# Fitting an antibody to a Flavobacteriaceae secreted protein

The surface in question is a patch of short strands and neighbouring loops, where aromatic rings lie among small polar residues and charged side chains. It belongs to a putative secreted protein (Por secretion system target) from Flavobacteriaceae. Nothing here is measured in a lab: structures and outcomes are both computed.

Target sequence: MKHIYFFLIFTAVFCLSVQNGFAQDNPSINYPKQNIEGLSVFPNPVGNNASTVYITSSNKFAIKKVAIYNVLGKQIKSTITTRKELDISSLNSGVYILKITEGTVSETRKLVIK

Starting antibody Fv: VH: QVQLQESGPGLVKPSETLSLTCTVSGFSISRYNLHWVRQAPGKGLEWLGVIHYRGRADYNTPFTSRLTISVDTSKNQFSLKLSSVTAADTAVYYCAREKNDYFDHWGQGTLVTVSS VL: EIVLTQSPDFQSVTPKEKVTITCRASQSVAIFLHWYQQKPDQSPKLLIKHVSTLESGIPSRFSGSGSGTDFTLTINSLEAEDAATYYCQQDLSSPETFGQGTKLEIK

Predicted structure:
């Protein structure tokens, strides 16, 4: 009985501490301090008849590299552009990973083609 | 509360440099693209340029040789310098914040007159 | 450079009427077209982003439509407070550009 209450109290305190840590600044989630600010890919999901999605970021009009991978990790295609349009007309319905690079900074986004 | 406020001299002599400062509050200047737009009296809006949050500037083509946009993160300010001004540079000057693709907040504007 | 041409330049309108303002781009801007309202002696104010999405706090009488090169701002039942100059703006490519403006006045 006494040990059960102790573990429940300890667990509750630990959970609150972890929640507060995530709400503030969690050093264990020190993923890139340099990210692509304002990165957005839309529409997502995108309809299977669409030929284009749009990639926008706060580093507007800069040169970006967009690499498209299938779920097995194979790169299907890659393009270098300053434009917001990404041509998806050659892609079948499915799930893809976009790796978007601006300068030395990269981020990934999941793209869903219905 | 997001606010932007332009400041600077209202009168500048021809051939001199027009210098304006935009002071912002309610957001970190280092997280947004910041623009200058002007409007000559009775005329439409003219985009001058942008300073991207990482310090890269882009300028409208007619201004590439005369315009400098810079940021002072310690003062939460960004500025415009336009050299070799003429009467054609008389306008209300606005600073604006970009949220992704569009200007969601604007300063009140400041009139700069270029006159002898 | 992408030129945006608005029509009309000026329109005198009666309250409660439907008003239509057009913006034509010299080349496609896809969906990267936005609308601003500027009342006399005021700064521009964002109305519509990405062709048809109303900014928070904008009355539902405003709507936008179009794609590519031809865009429309519609005010379905004009109010007196809508007397202003309206600008379209594109940000598909640098330099960013505005239309020349459409001034609405109340009769």
């Amino acid at each position: 009985m006494k040990h059960i209450y102790f573990f429940l109290i300890f667990t509750a305190v630990f959970c609150l501490s972890v929640q507060n840590g995530f709400a503030q600044d969690n050093p264990s989630i020190n993923y890139p301090k340099q990210n692509i600010e304002g990165l957005s890919v839309f529409p997502n999901p995108v309809g299977n008849n669409a030929s284009t999605v749009y990639i926008t970021s706060s580093n507007k009009f800069a040169i970006k590299k967009v690499a498209i991978y299938n779920v097995l990790g194979k790169q299907i295609k890659s393009t270098i552009t300053t434009r917001k349009e990404l041509d998806i007309s050659s892609l079948n319905s499915g799930v893809y990973i976009l790796k978007i690079t601006e300068g030395t900074v990269s981020e990934t986004r999941k793209l869903v083609i219905k | 509360q997001v606010q932007l406020q332009e400041s600077g001299p209202g009168l500048v002599k021809p051939s001199e440099t027009l210098s304006l400062t935009c002071t912002v509050s309610g957001f970190s200047i280092s997280r947004y693209n910041l623009h200058w737009v002007r409007q000559a009296p009775g005329k439409g809006l003219e985009w001058l340029g942008v300073i991207h949050y990482r310090g890269r500037a882009d300028y409208n083509t007619p201004f590439t040789s005369r315009l400098t946009i810079s940021v002072d993160t310690s003062k939460n300010q960004f500025s415009l310098k336009l050299s070799s001004v003429t009467a054609a540079d008389t306008a209300v000057y606005y600073c604006a914040r970009e949220k992704n693709d569009y200007f969601d907040h604007w300063g009140q504007g400041t009139l700069v007159t270029v006159s002898s | 450079e992408i030129v945006l041409t608005q029509s009309p330049d000026f329109q005198s309108v009666t309250p409660k009427e439907k008003v239509t303002i057009t913006c034509r781009a010299s080349q496609s801007v896809a969906i990267f077209l936005h609308w601003y309202q500027q009342k006399p002696d005021q700064s521009p104010k964002l109305l519509i982003k990405h062709v048809s999405t109303l900014e928070s706090g904008i009355p539902s009488r405003f709507s936008g439509s179009g794609s590519g090169t031809d865009f429309t701002l519609t005010i379905n039942s004009l109010e007196a407070e809508d007397a202003a100059t309206y600008y379209c703006q594109q940000d598909l490519s640098s330099p960013e550009t505005f239309g020349q403006g459409t001034k609405l006045e109340i009769k």

HC and LC mark the antibody's heavy and light chains, each numbered sequentially rather than by an antibody scheme. Every trial is compared with the parent sequence, the best design so far. The starting design has no reliable predicted position on the target.

## The CDR loops of both chains

What happens when HC Arg54 to Asp is combined with LC Ile31 to His and LC Leu92 to Tyr? Computed binding goes down, and the swaps are dropped. They reverse a charge in CDR-H2 and add rings to the light chain, but yield no dependable contacts to explain the decline.

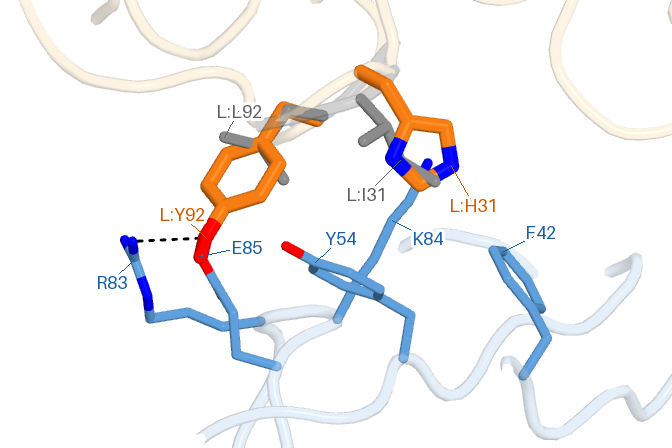
LC Leu92 to Tyr and LC Ile31 to His, with old side chains gray, new ones orange, and target Phe42, Tyr54 and Lys84 among the residues in blue. These views use one predicted model apiece and draw its polar contacts as dashes; some don't hold up in repeat predictions, and the text doesn't count them.

What if LC Ile31 to His and LC Leu92 to Tyr come with HC Lys99 to Ile instead? This variant is predicted to bind worse and is set aside. CDR-H3 loses a positive charge, and the antibody's placement stays uncertain.

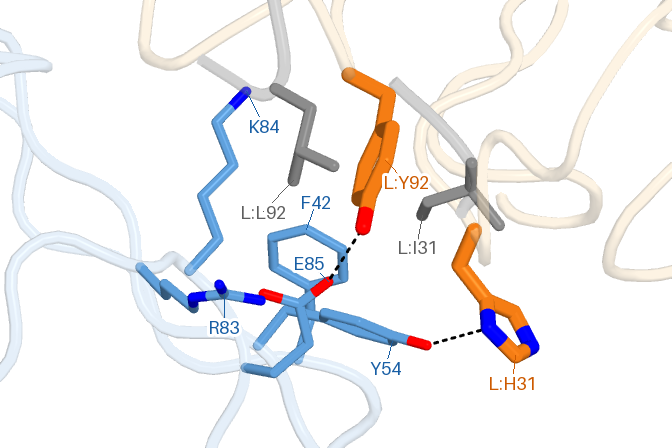
LC Ile31 to His and LC Leu92 to Tyr near target Phe42, Tyr54 and Lys84.

How do HC Arg31 to Tyr, HC Asn33 to Lys and HC Tyr53 to Ala fare? They are predicted to impair binding, so the parent sequence stands. A positive charge moves along CDR-H1 and CDR-H2 loses a ring, but the structure is too doubtful to show which matters.

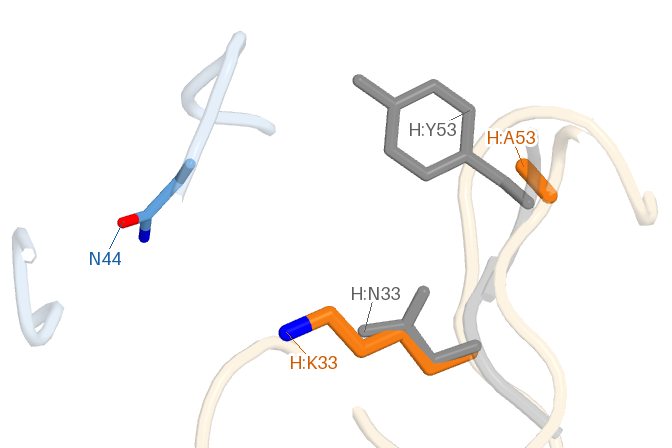
HC Tyr53 to Ala and HC Asn33 to Lys, with target Asn44.

What comes of LC Ile31 to Leu with LC Asp91 to Gly? The design is predicted to bind more weakly and is discarded. Glycine removes a charge and may loosen CDR-L3, though no trustworthy contacts support that explanation.

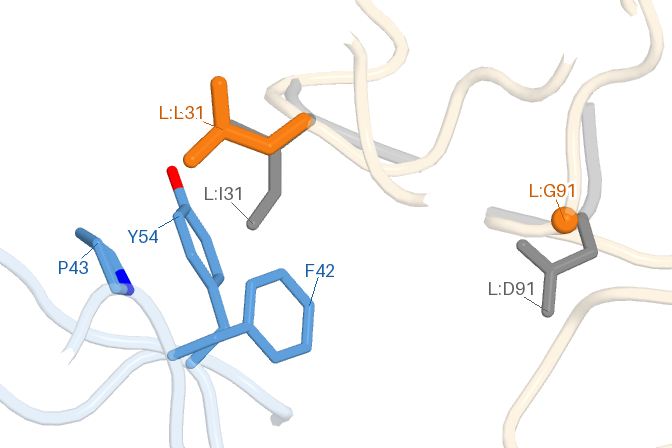
LC Asp91 to Gly and LC Ile31 to Leu, with target Phe42, Pro43 and Tyr54.

What about HC Tyr53 to Trp, LC Ile31 to Ala and LC Asp91 to Ala? Computed binding falls, and none is kept. A larger heavy-chain ring and two trimmed light-chain side chains leave the docking unresolved.

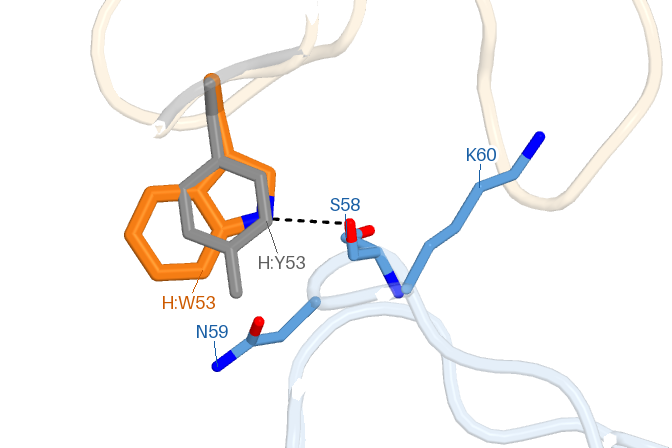
HC Tyr53 to Trp, with target Ser58, Asn59 and Lys60.

How does the design respond to HC Arg54 to Leu, HC Arg56 to Gly and LC Ser94 to Arg? It is predicted to bind worse, leaving the parent sequence in place. CDR-H2 sheds positive charge while CDR-L3 gains some, and no clear interface emerges.

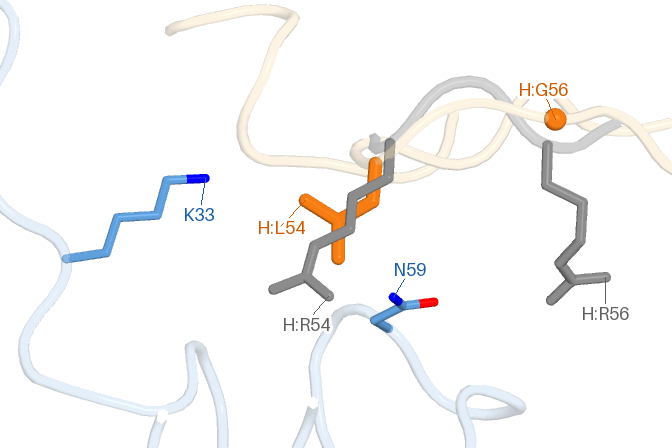
HC Arg56 to Gly and HC Arg54 to Leu, with target Lys33 and Asn59.

What follows from HC Arg56 to His, LC Phe32 to Trp and LC Leu92 to Val? These swaps are predicted to impair binding and are dropped. Side-chain sizes change in three loops, but their fit cannot be judged without a reliable placement.

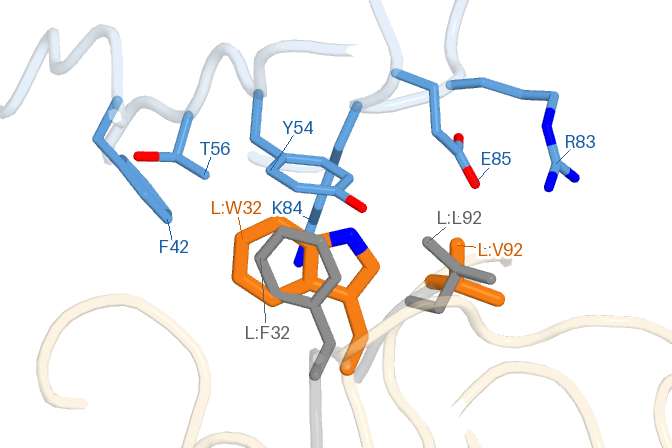
LC Phe32 to Trp and LC Leu92 to Val near target Phe42, Tyr54, Thr56 and Lys84.

Where do HC Asn33 to Thr, LC Leu92 to Lys and LC Ser93 to Ile lead? Computed binding goes down, so the parent sequence stays. CDR-L3 gains a charge beside a new hydrophobic group, with no identifiable target partner for either.

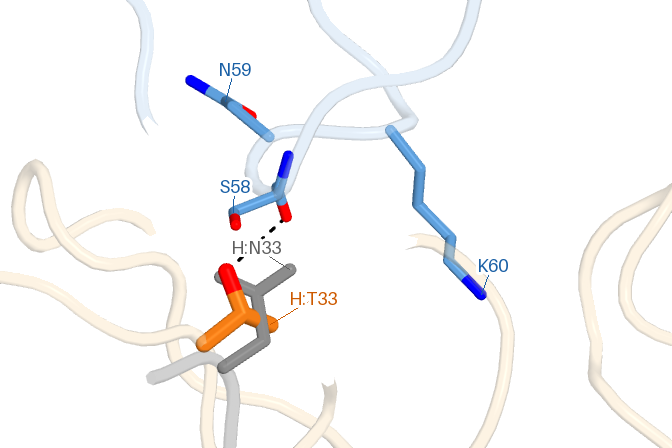
HC Asn33 to Thr, with target Ser58, Asn59 and Lys60.

What is the effect of HC Asn33 to Val, HC Asp101 to Leu and LC Phe32 to Lys? The variant is predicted to bind more weakly and is not kept. It gives up an amide, an acid and an aromatic ring, but the uncertain structure leaves the cause open.

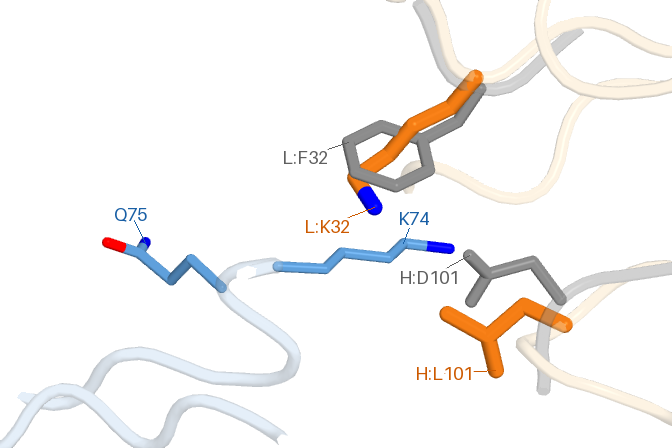
LC Phe32 to Lys and HC Asp101 to Leu, with target Lys74 and Gln75.

## CDR-H2 and the target loop from Ser58 to Phe61

What happens with HC His52 to Tyr, HC Tyr53 to Leu and HC Arg54 to Asp? The design is predicted to bind far better and becomes the parent sequence.

Where no contacts could be trusted before, CDR-H2 now lies along a target loop. HC Tyr52 rests against target Lys60 and Phe61, HC Leu53 fits against target Ser58 and Asn59, and HC Asp54 touches and hydrogen-bonds to target Asn59. Tyrosine's broad ring plausibly suits both the lysine's hydrocarbon stem and the phenyl ring beside it. The swaps arrive together, however, so they share the credit.

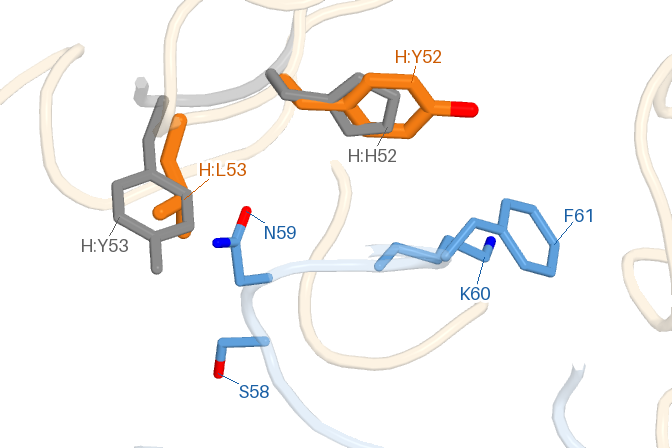
HC Tyr53 to Leu and HC His52 to Tyr, with target Ser58, Asn59, Lys60 and Phe61.

## CDR-H3 and the light-chain side

On this parent sequence, what do HC Lys99 to Ile, LC Ile31 to His and LC Leu92 to Tyr do? Computed binding goes up sharply, and all three are carried forward.

HC Lys99 has no lasting target contact, whereas isoleucine touches target Gly38 and makes a backbone hydrogen bond to target Ser58. LC His31 keeps its predecessor's contact with target Phe42 and adds Pro43, both reasonable partners for a flat ring. LC position 92 leaves target Tyr54 to lie against target Lys84, with a backbone hydrogen bond there too.

The whole antibody also shifts. HC Tyr32 now touches and hydrogen-bonds to target Glu37, and HC Arg56 meets target Phe61, while HC Asp54 and HC Arg56 lose their hydrogen bonds to target Asn59. These same swaps lower computed binding in the second trial, which suggests that they need the remodelled CDR-H2 to position them.

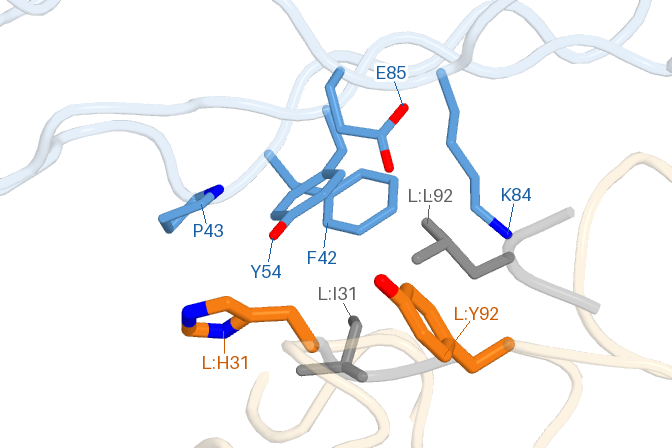
LC Leu92 to Tyr and LC Ile31 to His near target Phe42, Pro43, Tyr54 and Lys84.

## The bases of CDR-H1 and CDR-H3

How do HC Leu34 to Trp and HC Phe103 to Leu affect the design? They are predicted to improve binding, and both join the parent sequence. Neither position touches the target consistently before or after, so contacts do not explain the gain. Altered packing beneath the loops is one possibility.

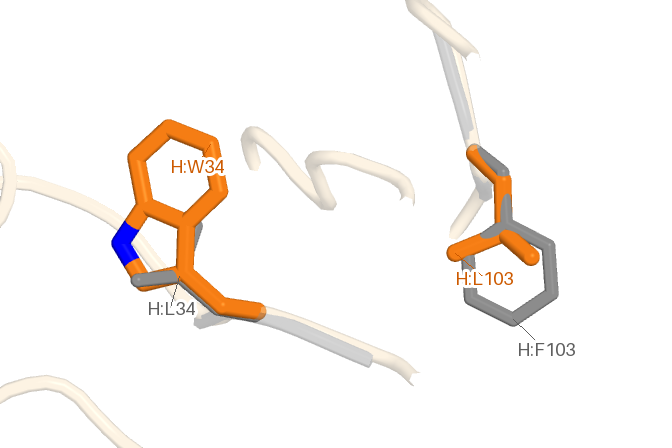
HC Leu34 to Trp and HC Phe103 to Leu, with no target residue near enough to draw.

## Around target Glu37, Asn59 and Lys84

What results from HC Tyr52 to His, HC Ile99 to Lys and LC Tyr92 to Leu? This return to three starting residues is predicted to bind far worse and is rejected.

HC His52 keeps target Lys60 but loses Phe61, and HC Lys99 loses the backbone hydrogen bond to target Ser58. LC Leu92 touches target Tyr54 and Lys84 but lacks the backbone bond to the latter. As the antibody shifts, HC Tyr32 leaves target Glu37, HC Asp54 leaves target Phe61, and the CDR-H2 hydrogen bonds to target Asn59 return. The replaced side chains may jointly hold the loops where backbone bonds can form.

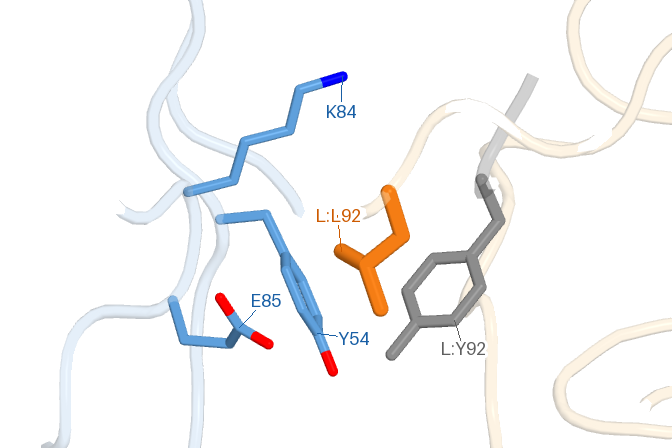
LC Tyr92 to Leu, with target Tyr54, Lys84 and Glu85.

And what of HC Leu53 to Tyr with LC His31 to Ile? Computed binding drops steeply, so the parent sequence is retained.

HC Tyr53 keeps leucine's contacts with target Ser58 and Asn59, hydrogen-bonds to the latter and reaches target Glu37. LC Ile31 stays on target Phe42 but trades Pro43 for Tyr54. The antibody moves, gaining a salt bridge from LC Asp91 to target Lys60 and hydrogen bonds from HC Asp54 to target Asn59 and LC Tyr92 to target Arg83. Yet HC Tyr32 loses target Glu37, and HC Tyr52 loses target Phe61. The previous trial shares both losses, suggesting that the overall seating matters more than added polar bonds.

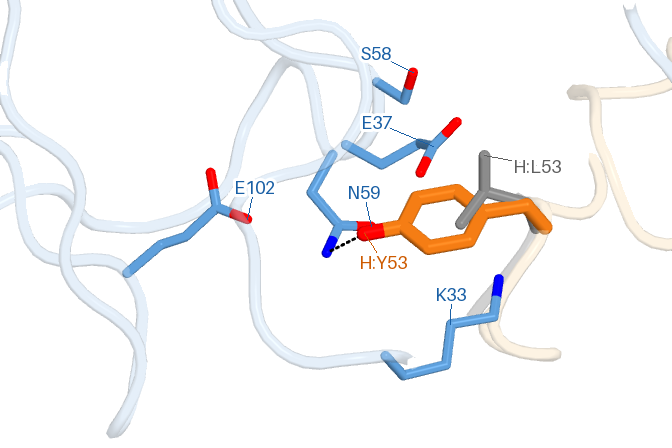
HC Leu53 to Tyr near target Glu37, Ser58 and Asn59.

What do HC Tyr32 to His and HC Leu53 to Ile bring? Computed binding is about unchanged, and the parent sequence stays. Like tyrosine, HC His32 touches and hydrogen-bonds to target Glu37, while HC Ile53 covers target Ser58 and Asn59 as leucine does. Each swap seems to preserve the relevant chemistry: a polar ring in one case, a branched hydrocarbon in the other.

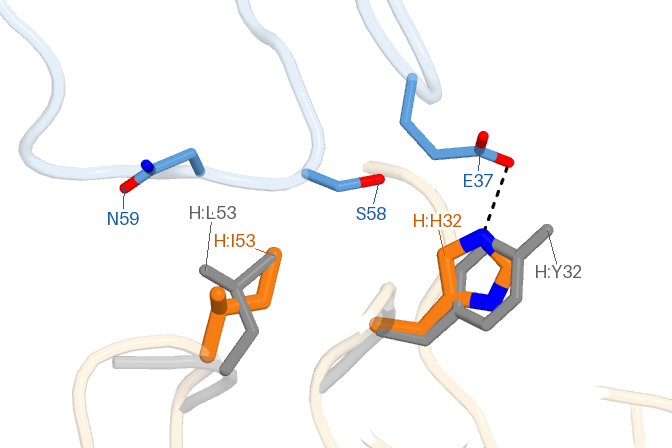
HC Tyr32 to His and HC Leu53 to Ile, with target Glu37, Ser58 and Asn59.

## The whole interface

The best design comes from the twelfth trial. Its changes are Trp34, Tyr52, Leu53, Asp54, Ile99 and Leu103 in HC, and His31 and Tyr92 in LC. It has a confidently modelled interface and is predicted to bind far more tightly than the start.

Final sequence: VH: QVQLQESGPGLVKPSETLSLTCTVSGFSISRYNWHWVRQAPGKGLEWLGVIYLDGRADYNTPFTSRLTISVDTSKNQFSLKLSSVTAADTAVYYCAREINDYLDHWGQGTLVTVSS VL: EIVLTQSPDFQSVTPKEKVTITCRASQSVAHFLHWYQQKPDQSPKLLIKHVSTLESGIPSRFSGSGSGTDFTLTINSLEAEDAATYYCQQDYSSPETFGQGTKLEIK

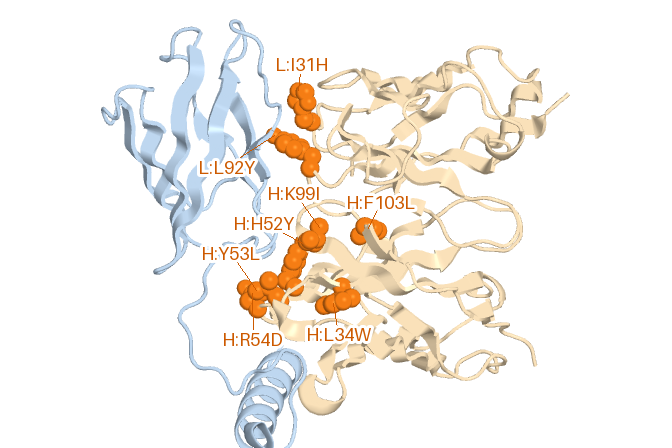
The final complex, with the target pale blue, the antibody pale orange, and side chains that differ from the start as orange spheres.

The predictions favor a heavy chain fitted around the target loop from Ser58 to Phe61. That means tyrosine at HC 52 against target Lys60 and Phe61, leucine or isoleucine at HC 53, and isoleucine at HC 99 with its backbone bond to target Ser58. HC Asp54 and HC Arg56 also meet target Phe61, while a hydrogen-bonding ring at HC 32 engages target Glu37. Away from the target, HC Trp34 and HC Leu103 are favored as a pair.

Modelled salt bridges join HC Arg31 to target Glu37, and HC Glu98 and HC Asp101 to target Lys60, although no trial isolates them. On the light chain, the predictions favor rings: LC His31 on target Phe42 and Pro43, LC Tyr92 on target Lys84, and the unchanged LC Phe32 across target Phe42, Tyr54, Thr56 and Lys84.

They argue against restoring the starting residues in the groups tried, and against gaining hydrogen bonds to target Asn59 at the cost of the ring contacts with target Glu37 and Phe61. They also favor HC Ile99, LC His31 and LC Tyr92 as a set only once the remodelled CDR-H2 is in place.